Student: What surface of the target does this minibinder cover?

Tutor: It starts on a helix near the N-terminus and the surrounding loops, a hydrophobic patch edged with charged side chains. The target is a DNA-binding FadR family transcriptional regulator from Eubacteriales. Every structure here is predicted, and every outcome is computed from those models rather than measured.

Student: The target sequence is: MEFKKLNAPTLKELFVKELESQILSGRLPIGTRLPPERELAATMQISRTVVNEGVIALAEKGFLDIRQRQGIFIADYRKEGTMDTFLSIVNYNGGVLRKEEIRSILELRIALDTLAIDLGSKDITDSELSELRSLTEAIGRASCAQDAAESAFDFHHHLALFSGNTLLPLIFRSFKSLTCTLWLRFCDLYGIPALYENTNELCTMIEERNFKGAGDYLKRSLSESIDGHREIYY

The starting binder, 85 residues long, is: GDEEEREEAQEFFLEAFQALMEIREQLKNGTVDPDEGLKKLEEYKKRKEKYKDAPFADFIGEELEEVMAALQRAKELRARHAAEQ

Structure prediction before any mutation:
């Protein structure tokens, strides 16, 4: 028996995306009061239930501030947002990460990947090292950039798992779409062999239990993508 | 009547939005055929004229222009890379 994905968009999703667009474009400025929900429903020709559900979804993303007895206001989403807010901004820009977004992701990866390596240095087992090597070789064998990017994600996710920090693997997983997008971009610009080279150097240092060297290499490698000869900006 | 016209417009906008979401995903994961994508979105752009005054029309129009521009850039990039070989 086969199950097929039934992901038709809804009027709620369309309404949410319309308002996100107006907020992100500045047509609905931060701090402005949104019209009452009954007025929005009439204007948009959708039910009040759809408007209410969409407003709640936007508030959960940090785009709206629901102030009891005062109304609904456009929030300062850069202060009030979450990862979902960031994903909405990326989607608004056509799925293309801007220079400052790429830089921010790479800076965060330096910190988190370095922490994963440092924490795992004490307790990583030979079995876990073999898993990292297997994932590294999967990059080298990849037939397309998408497969290489997913194998690279798996390598770093396993570093987080082996670190013993219970939050790191969850954070890496929540970043998966962003990091795979950047590794795909890296492969498109520099080739799968360059991604393999970087991961193999890192893996080799970890196998030698040279964790400080691995952390330093990771920082240099990612820094070359930030401000060096392997930039990945669009 | 009027309710039927509203429902028809909403069905069109949801169909167009679904197509836009699918092409954005193809662009993101590198599987897009830019010529097929452009052809499909040109048809939606044409059909949109019937509903130009309905809610969501401006939003869908902006999305069509943005994704078509992204498809054109993908097409040009592939042509440039081929010429450099």
């Amino acid at each position: 028996m086969e199950f097929k994905k039934l992901n038709a968009p809804t009027l709620k999703e369309l309404f949410v995306k319309e308002l996100e667009s107006q907020i992100l474009s500045g047509r609905l400025p931060i701090g402005t009061r949104l019209p009452p929900e009954r007025e929005l429903a009439a204007t948009m020709q959708i039910s009040r239930t759809v408007v209410n559900e969409g407003v709640i979804a936007l508030a959960e993303k940090g785009f709206l501030d629901i102030r009891q007895r005062q109304g609904i206001f456009i929030a300062d989403y850069r202060k009030e947002g979450t990862m979902d807010t960031f994903l909405s901004i990326v989607n608004y820009n056509g799925g293309v990460l801007r220079k400052e977004e790429i830089r921010s992701i790479l800076e965060l990866r330096i910190a988190l990947d370095t922490l994963a390596i440092d924490l795992g240095s004490k307790d990583i087992t030979d079995s876990e090292l073999s898993e990292l090597r297997s994932l590294t070789e999967a990059i080298g064998r990849a037939s397309c950039a998408q497969d290489a990017a997913e194998s690279a994600f798996d390598f770093h996710h396993h570093l987080a798992l082996f670190s013993g920090n219970t939050l790191l693997p969850l954070i890496f997983r929540s970043f998966k779409s962003l990091t795979c997008t950047l590794w795909l971009r890296f492969c498109d610009l520099y080739g799968i062999p360059a991604l393999y080279e970087n991961t193999n150097e890192l893996c080799t240092m970890i196998e030698e239990r040279n964790f400080k060297g691995a952390g330093d290499y990771l920082k240099r490698s990612l820094s070359e993508s930030i401000d060096g000869h392997r930039e990945i900006y669009y | 009547g009027d309710e039927e016209e509203r429902e028809e417009a909403q069905e069109f906008f949801l169909e167009a939005f679904q197509a836009l979401m699918e092409i954005r995903e193809q662009l993101k994961n590198g599987t897009v055929d830019p010529d097929e994508g452009l052809k499909k979105l040109e048809e939606y752009k044409k059909r949109k004229e019937k509903y130009k005054d309905a809610p969501f029309a401006d939003f869908i129009g902006e999305e069509l222009e943005e994704v078509m521009a992204a498809l054109q850039r993908a097409k040009e990039l592939r042509a440039r890379h081929a010429a450099e070989q």

How does L14R/R24E/F59Y compare with that starting reference?

Tutor: It is computed to be unfavorable. In the binder's first helix, L14 lies against target P9, T10, L11 and L14, whereas arginine reaches only L11. Binder E24 rests on target G94 and G95, giving up a hydrogen bond to the N91 backbone. In the third helix, Y59 keeps the phenylalanine's partners. Lost hydrophobic packing is a plausible cause, though the substitutions cannot be separated.

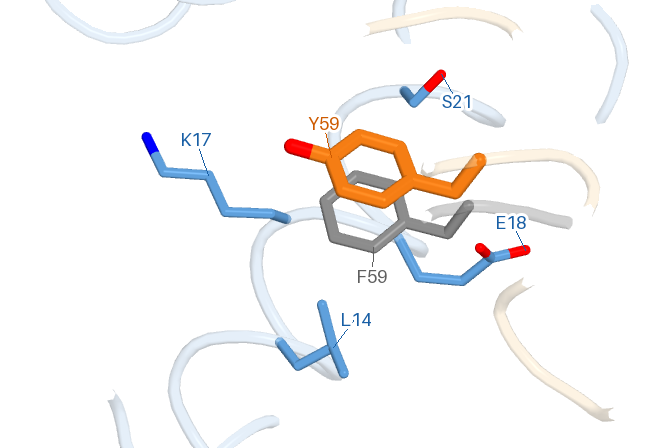
F59Y beside target L14, K17, E18 and S21, with the old side chain gray, the new one orange and target residues blue. Dashes in these pictures mark polar contacts in a single prediction; only those that persist from model to model count as bonds in the text.

Student: What about Q10W alone?

Tutor: That is computed to be strongly unfavorable. Binder Q10, in the first helix, touches target L11 and hydrogen-bonds to the backbone of Q45. With tryptophan, the binder cannot be placed reliably. The bulky ring probably suits this site less than a slim, polar amide.

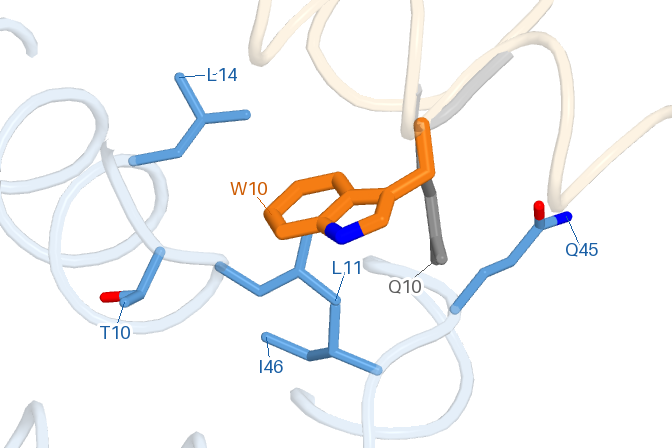
Q10W laid onto the reference pose, with target T10, L11, L14, Q45 and I46.

Student: And Q10L/K28M/N29Q?

Tutor: It too is computed to be strongly unfavorable, and the pose is uncertain. Binder K28 and N29, late in the first helix, only graze the region around target L184. Leucine cannot make the hydrogen bond of binder Q10, which may matter, but the other substitutions could contribute.

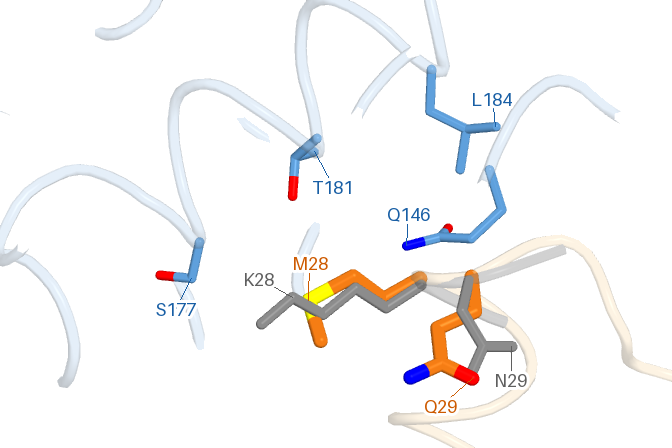
K28M/N29Q laid onto the reference pose, with target Q146, S177, T181 and L184.

Student: How does Q10W/L14N/Q18V fare?

Tutor: The computed effect is very unfavorable, with no dependable pose. Binder L14 and Q18 both meet target P9 in the reference. Since Q10W alone is already so costly, we learn little about replacing them.

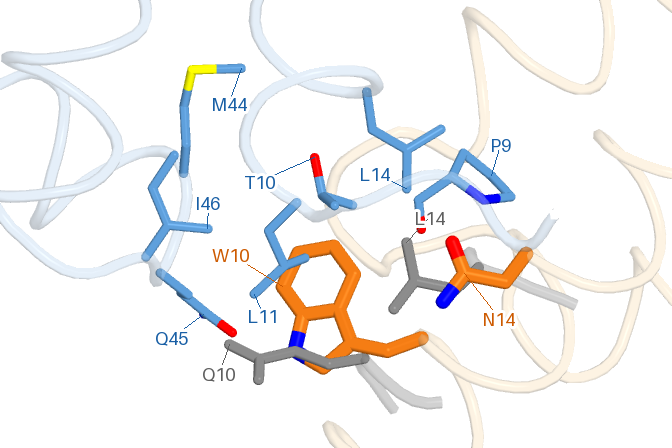
Q10W/L14N with target P9, T10, L11, L14, M44, Q45 and I46.

Student: What does F56K do?

Tutor: It is computed to be about neutral. Binder F56 sits in a loop, nestled among target L14, F15, E18, M44 and I46. Lysine keeps target L14 and forms a salt bridge with E18. The pose shifts, bringing binder R24 to target N93 and V96, so new contacts may offset the lost ring. The reference keeps F56.

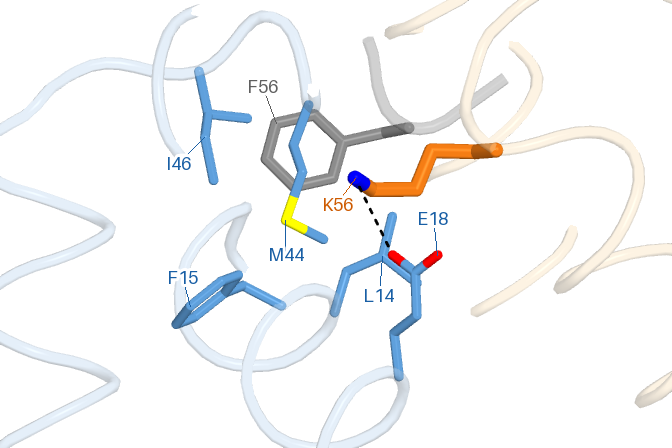
F56K with target L14, F15, E18, M44 and I46.

Student: What about R6H/F17I/F59N?

Tutor: This variant is computed to be unfavorable. In the first helix, H6 adds a hydrogen bond to target Q45, while I17 keeps target P9 and K17 but loses E13 and L14. Binder N59 hydrogen-bonds to target S21 and the K17 backbone, yet also leaves L14. The added polar contacts apparently do not repay the loss of two rings from that leucine.

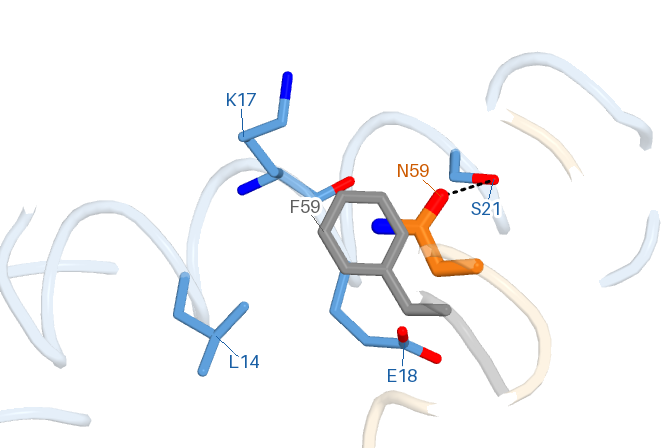
F59N with target L14, K17, E18 and S21.

Student: And F17Y/P55I/E62M?

Tutor: The computed result is essentially unchanged, so the reference stands. Binder Y17 retains target P9 and L14, and I55 touches target M44 and Q45 as the loop proline does. Binder M62 trades a salt bridge with target R27 for packing. Binder R24 gains contacts with target N93, G95 and V96, so gains and losses may cancel.

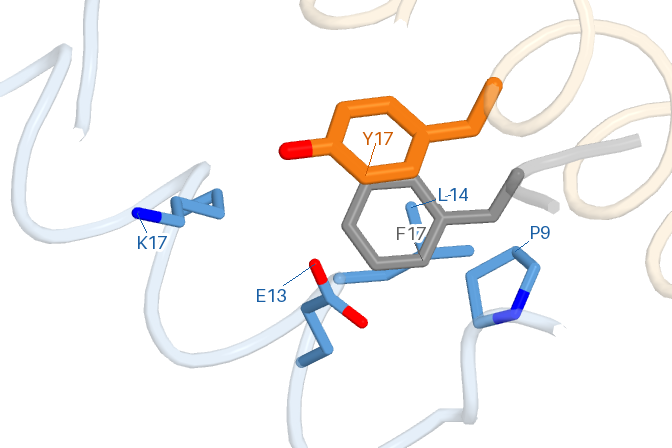
F17Y with target P9, E13, L14 and K17.

Student: What happens with F17L?

Tutor: It is computed to be strongly unfavorable. The phenylalanine spans target P9, E13, L14 and K17, and leucine leaves the binder without a well-defined placement. In this design, the shorter, branched side chain may cover too little of the patch.

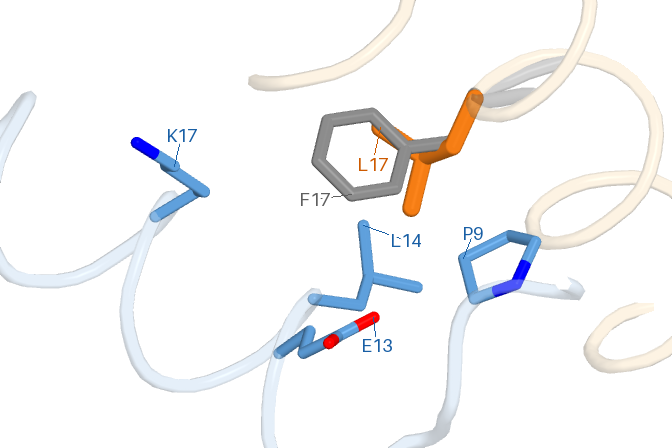
F17L laid onto the reference pose, with target P9, E13, L14 and K17.

Student: How about F17M/R24G/I60V?

Tutor: That is computed to be favorable, and all three substitutions enter the reference. Flexible binder M17 still reaches target P9, L14 and K17. Binder G24 loses the hydrogen bond to target N91, and V60, like the isoleucine, only brushes target L14. Elsewhere, binder K28, E66 and R78 gain target T181, N93 and D188, respectively. The wider footprint may explain the result, but no single substitution can take the credit.

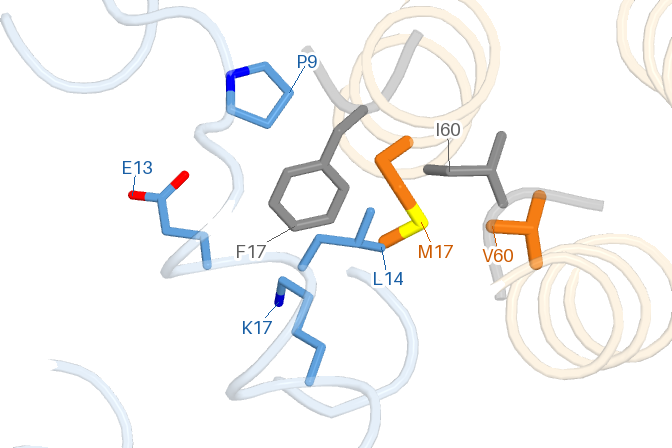
F17M/I60V with target P9, E13, L14 and K17.

Student: What does F56A do?

Tutor: The computed change is highly unfavorable, and no reliable pose emerges. A methyl group presumably can neither fill the ring's place around target F15, M44 and I46 nor offer the salt bridge that lysine does.

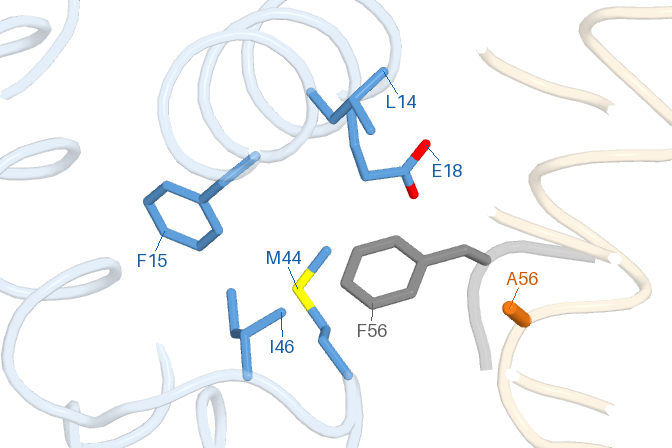
F56A with target L14, F15, E18, M44 and I46.

Student: And M17F/A74L?

Tutor: The pair is computed to be favorable and is carried forward. Restored binder F17 touches the same target residues as methionine, and L74, in the third helix, meets target Y234 as alanine does. Larger hydrophobic side chains might bury more surface, but the contacts themselves do not explain the gain.

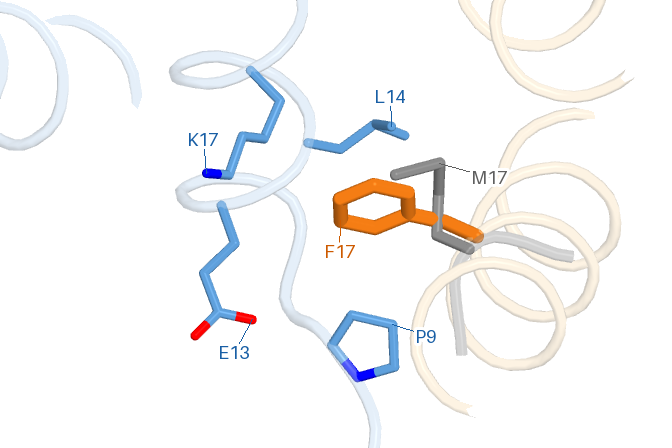
M17F with target P9, E13, L14 and K17.

Student: What about G30I?

Tutor: It is computed to be neutral and is not kept. The binder's loop glycine hardly reaches target L184, while isoleucine lies against L184, R185 and D188. Extra contact does not always improve a prediction.

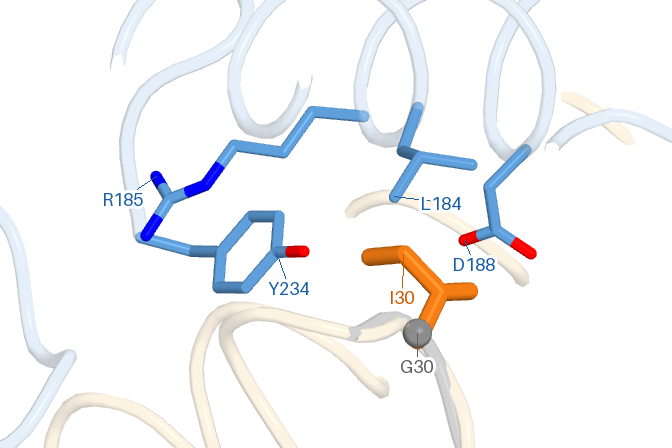
G30I with target L184, R185, D188 and Y234.

Student: How does E25D/F56L fare?

Tutor: It is computed to be strongly unfavorable. Binder D25 loses a marginal contact with target G94. Binder L56 keeps target L14 but lets go of F15, E18, M44 and I46, and the binder's own L14 loses packing too. The underfilled site, with no compensating charge, is the likelier cause, though F56L is not isolated.

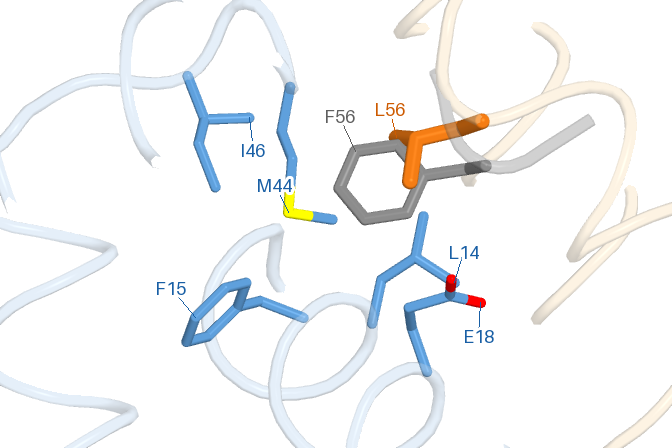
F56L with target L14, F15, E18, M44 and I46.

Student: What happens with G24R?

Tutor: This is computed to be favorable and becomes the reference. Glycine only skims target G94 and G95. Arginine lies along target Y92, N93 and V96 and hydrogen-bonds to the N93 backbone, while its own backbone bonds to that of G95. Binder F17 also gains target Y92. A long hydrogen-bond donor seems to suit this loop's exposed backbone, so R24G may have been a passenger in the earlier gain.

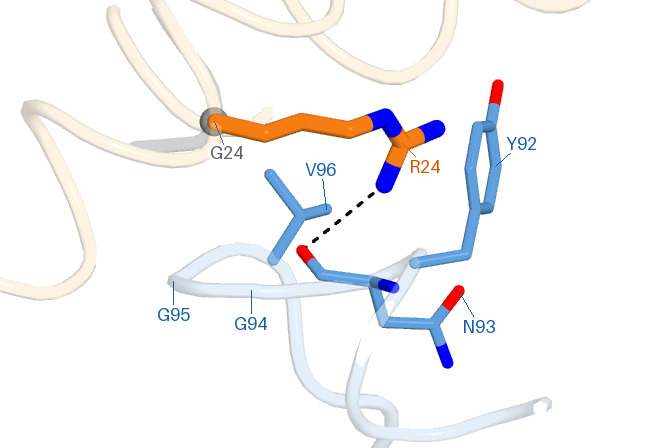
G24R with target Y92, N93, G94, G95 and V96.

Student: And N29I/F59I?

Tutor: Together they are computed to be very unfavorable. Binder position 29 remains peripheral, near target L184. Binder I59 holds target K17 and E18 but loses L14 and S21, while binder F17 and R24 both leave target Y92. Isoleucine probably lacks the ring's reach, although N29I may share the blame.

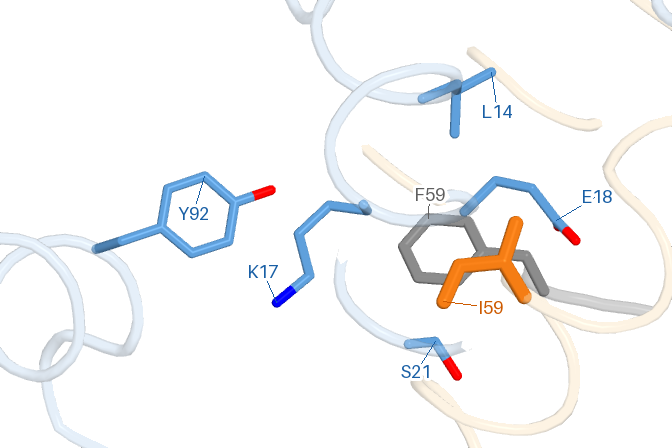
F59I with target L14, K17, E18, S21 and Y92.

Student: What about R24K/E66K/R78K?

Tutor: The computed outcome is unfavorable. Binder K24 hydrogen-bonds to target N91 instead of N93 and G95. In the third helix, K66 moves to target Y92, abandoning V96 and the salt bridge with R98, while K78 preserves the bridge to target D188. Both the charge reversal and the altered hold on the loop could be responsible.

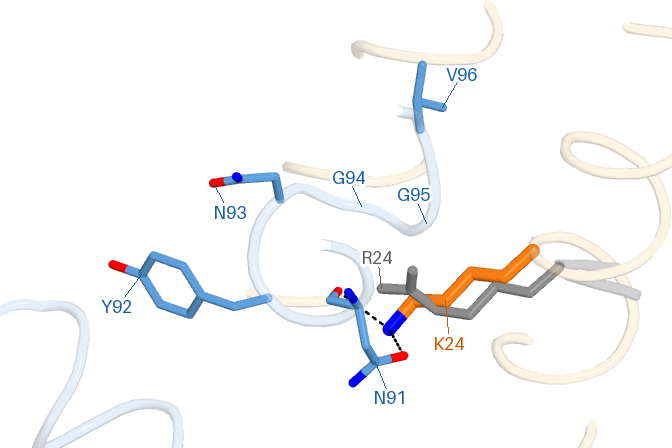
R24K with target N91, Y92, N93, G94, G95 and V96.

Student: What does F17L do in this reference?

Tutor: Here it is computed to be roughly neutral, and F17 stays. Leucine keeps target P9 and L14 while losing E13, K17 and Y92. The same substitution is very costly in the starting design, which suggests that a broader interface depends less on this one ring.

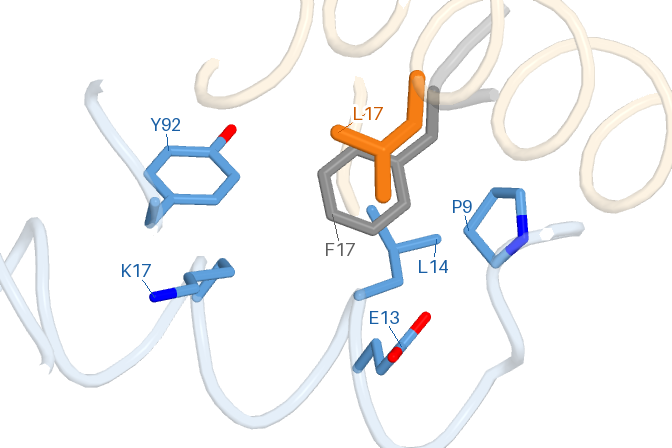
F17L with target P9, E13, L14, K17 and Y92.

Student: Which design comes out best overall?

Tutor: The best is: GDEEEREEAQEFFLEAFQALMEIREQLKNGTVDPDEGLKKLEEYKKRKEKYKDAPFADFVGEELEEVMAALQRLKELRARHAAEQ

It is computed to be far more favorable than the start, with a confidently predicted interface. Positions 17 and 24 return to their original residues, so the net change is just I60V/A74L, neither of which is tested alone. Its third helix now also engages target Y92, V96, R98, D188, L189, Y190 and Y234.

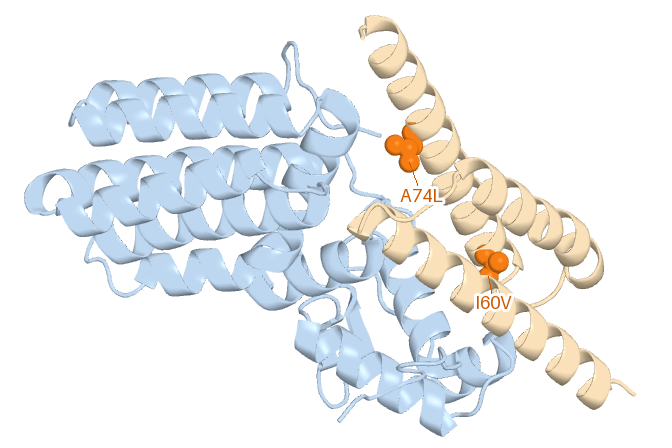
The final complex, with the target pale blue, the binder pale orange and the I60V/A74L side chains as orange spheres.

Student: So what does this target want from a binder?

Tutor: The predictions favor phenylalanines at binder positions 17, 56 and 59 around target L14, supported by leucine at 14 and a hydrogen-bonding glutamine at 10. They favor arginine at 24 against the target's loop backbone, and V60 together with L74. The best model also pairs binder E62, E66 and R78 with target R27, R98 and D188, though their separate worth is unproven.

The substitutions to avoid are tryptophan at 10, alanine at 56 and, in the smaller starting interface, leucine at 17. Combined variants also cast doubt on leucine at 10 or 56, nonaromatic residues at 59 and a positive charge at 66. Lysine at 56 is tolerated in the starting design, but with a shifted pose and no predicted gain.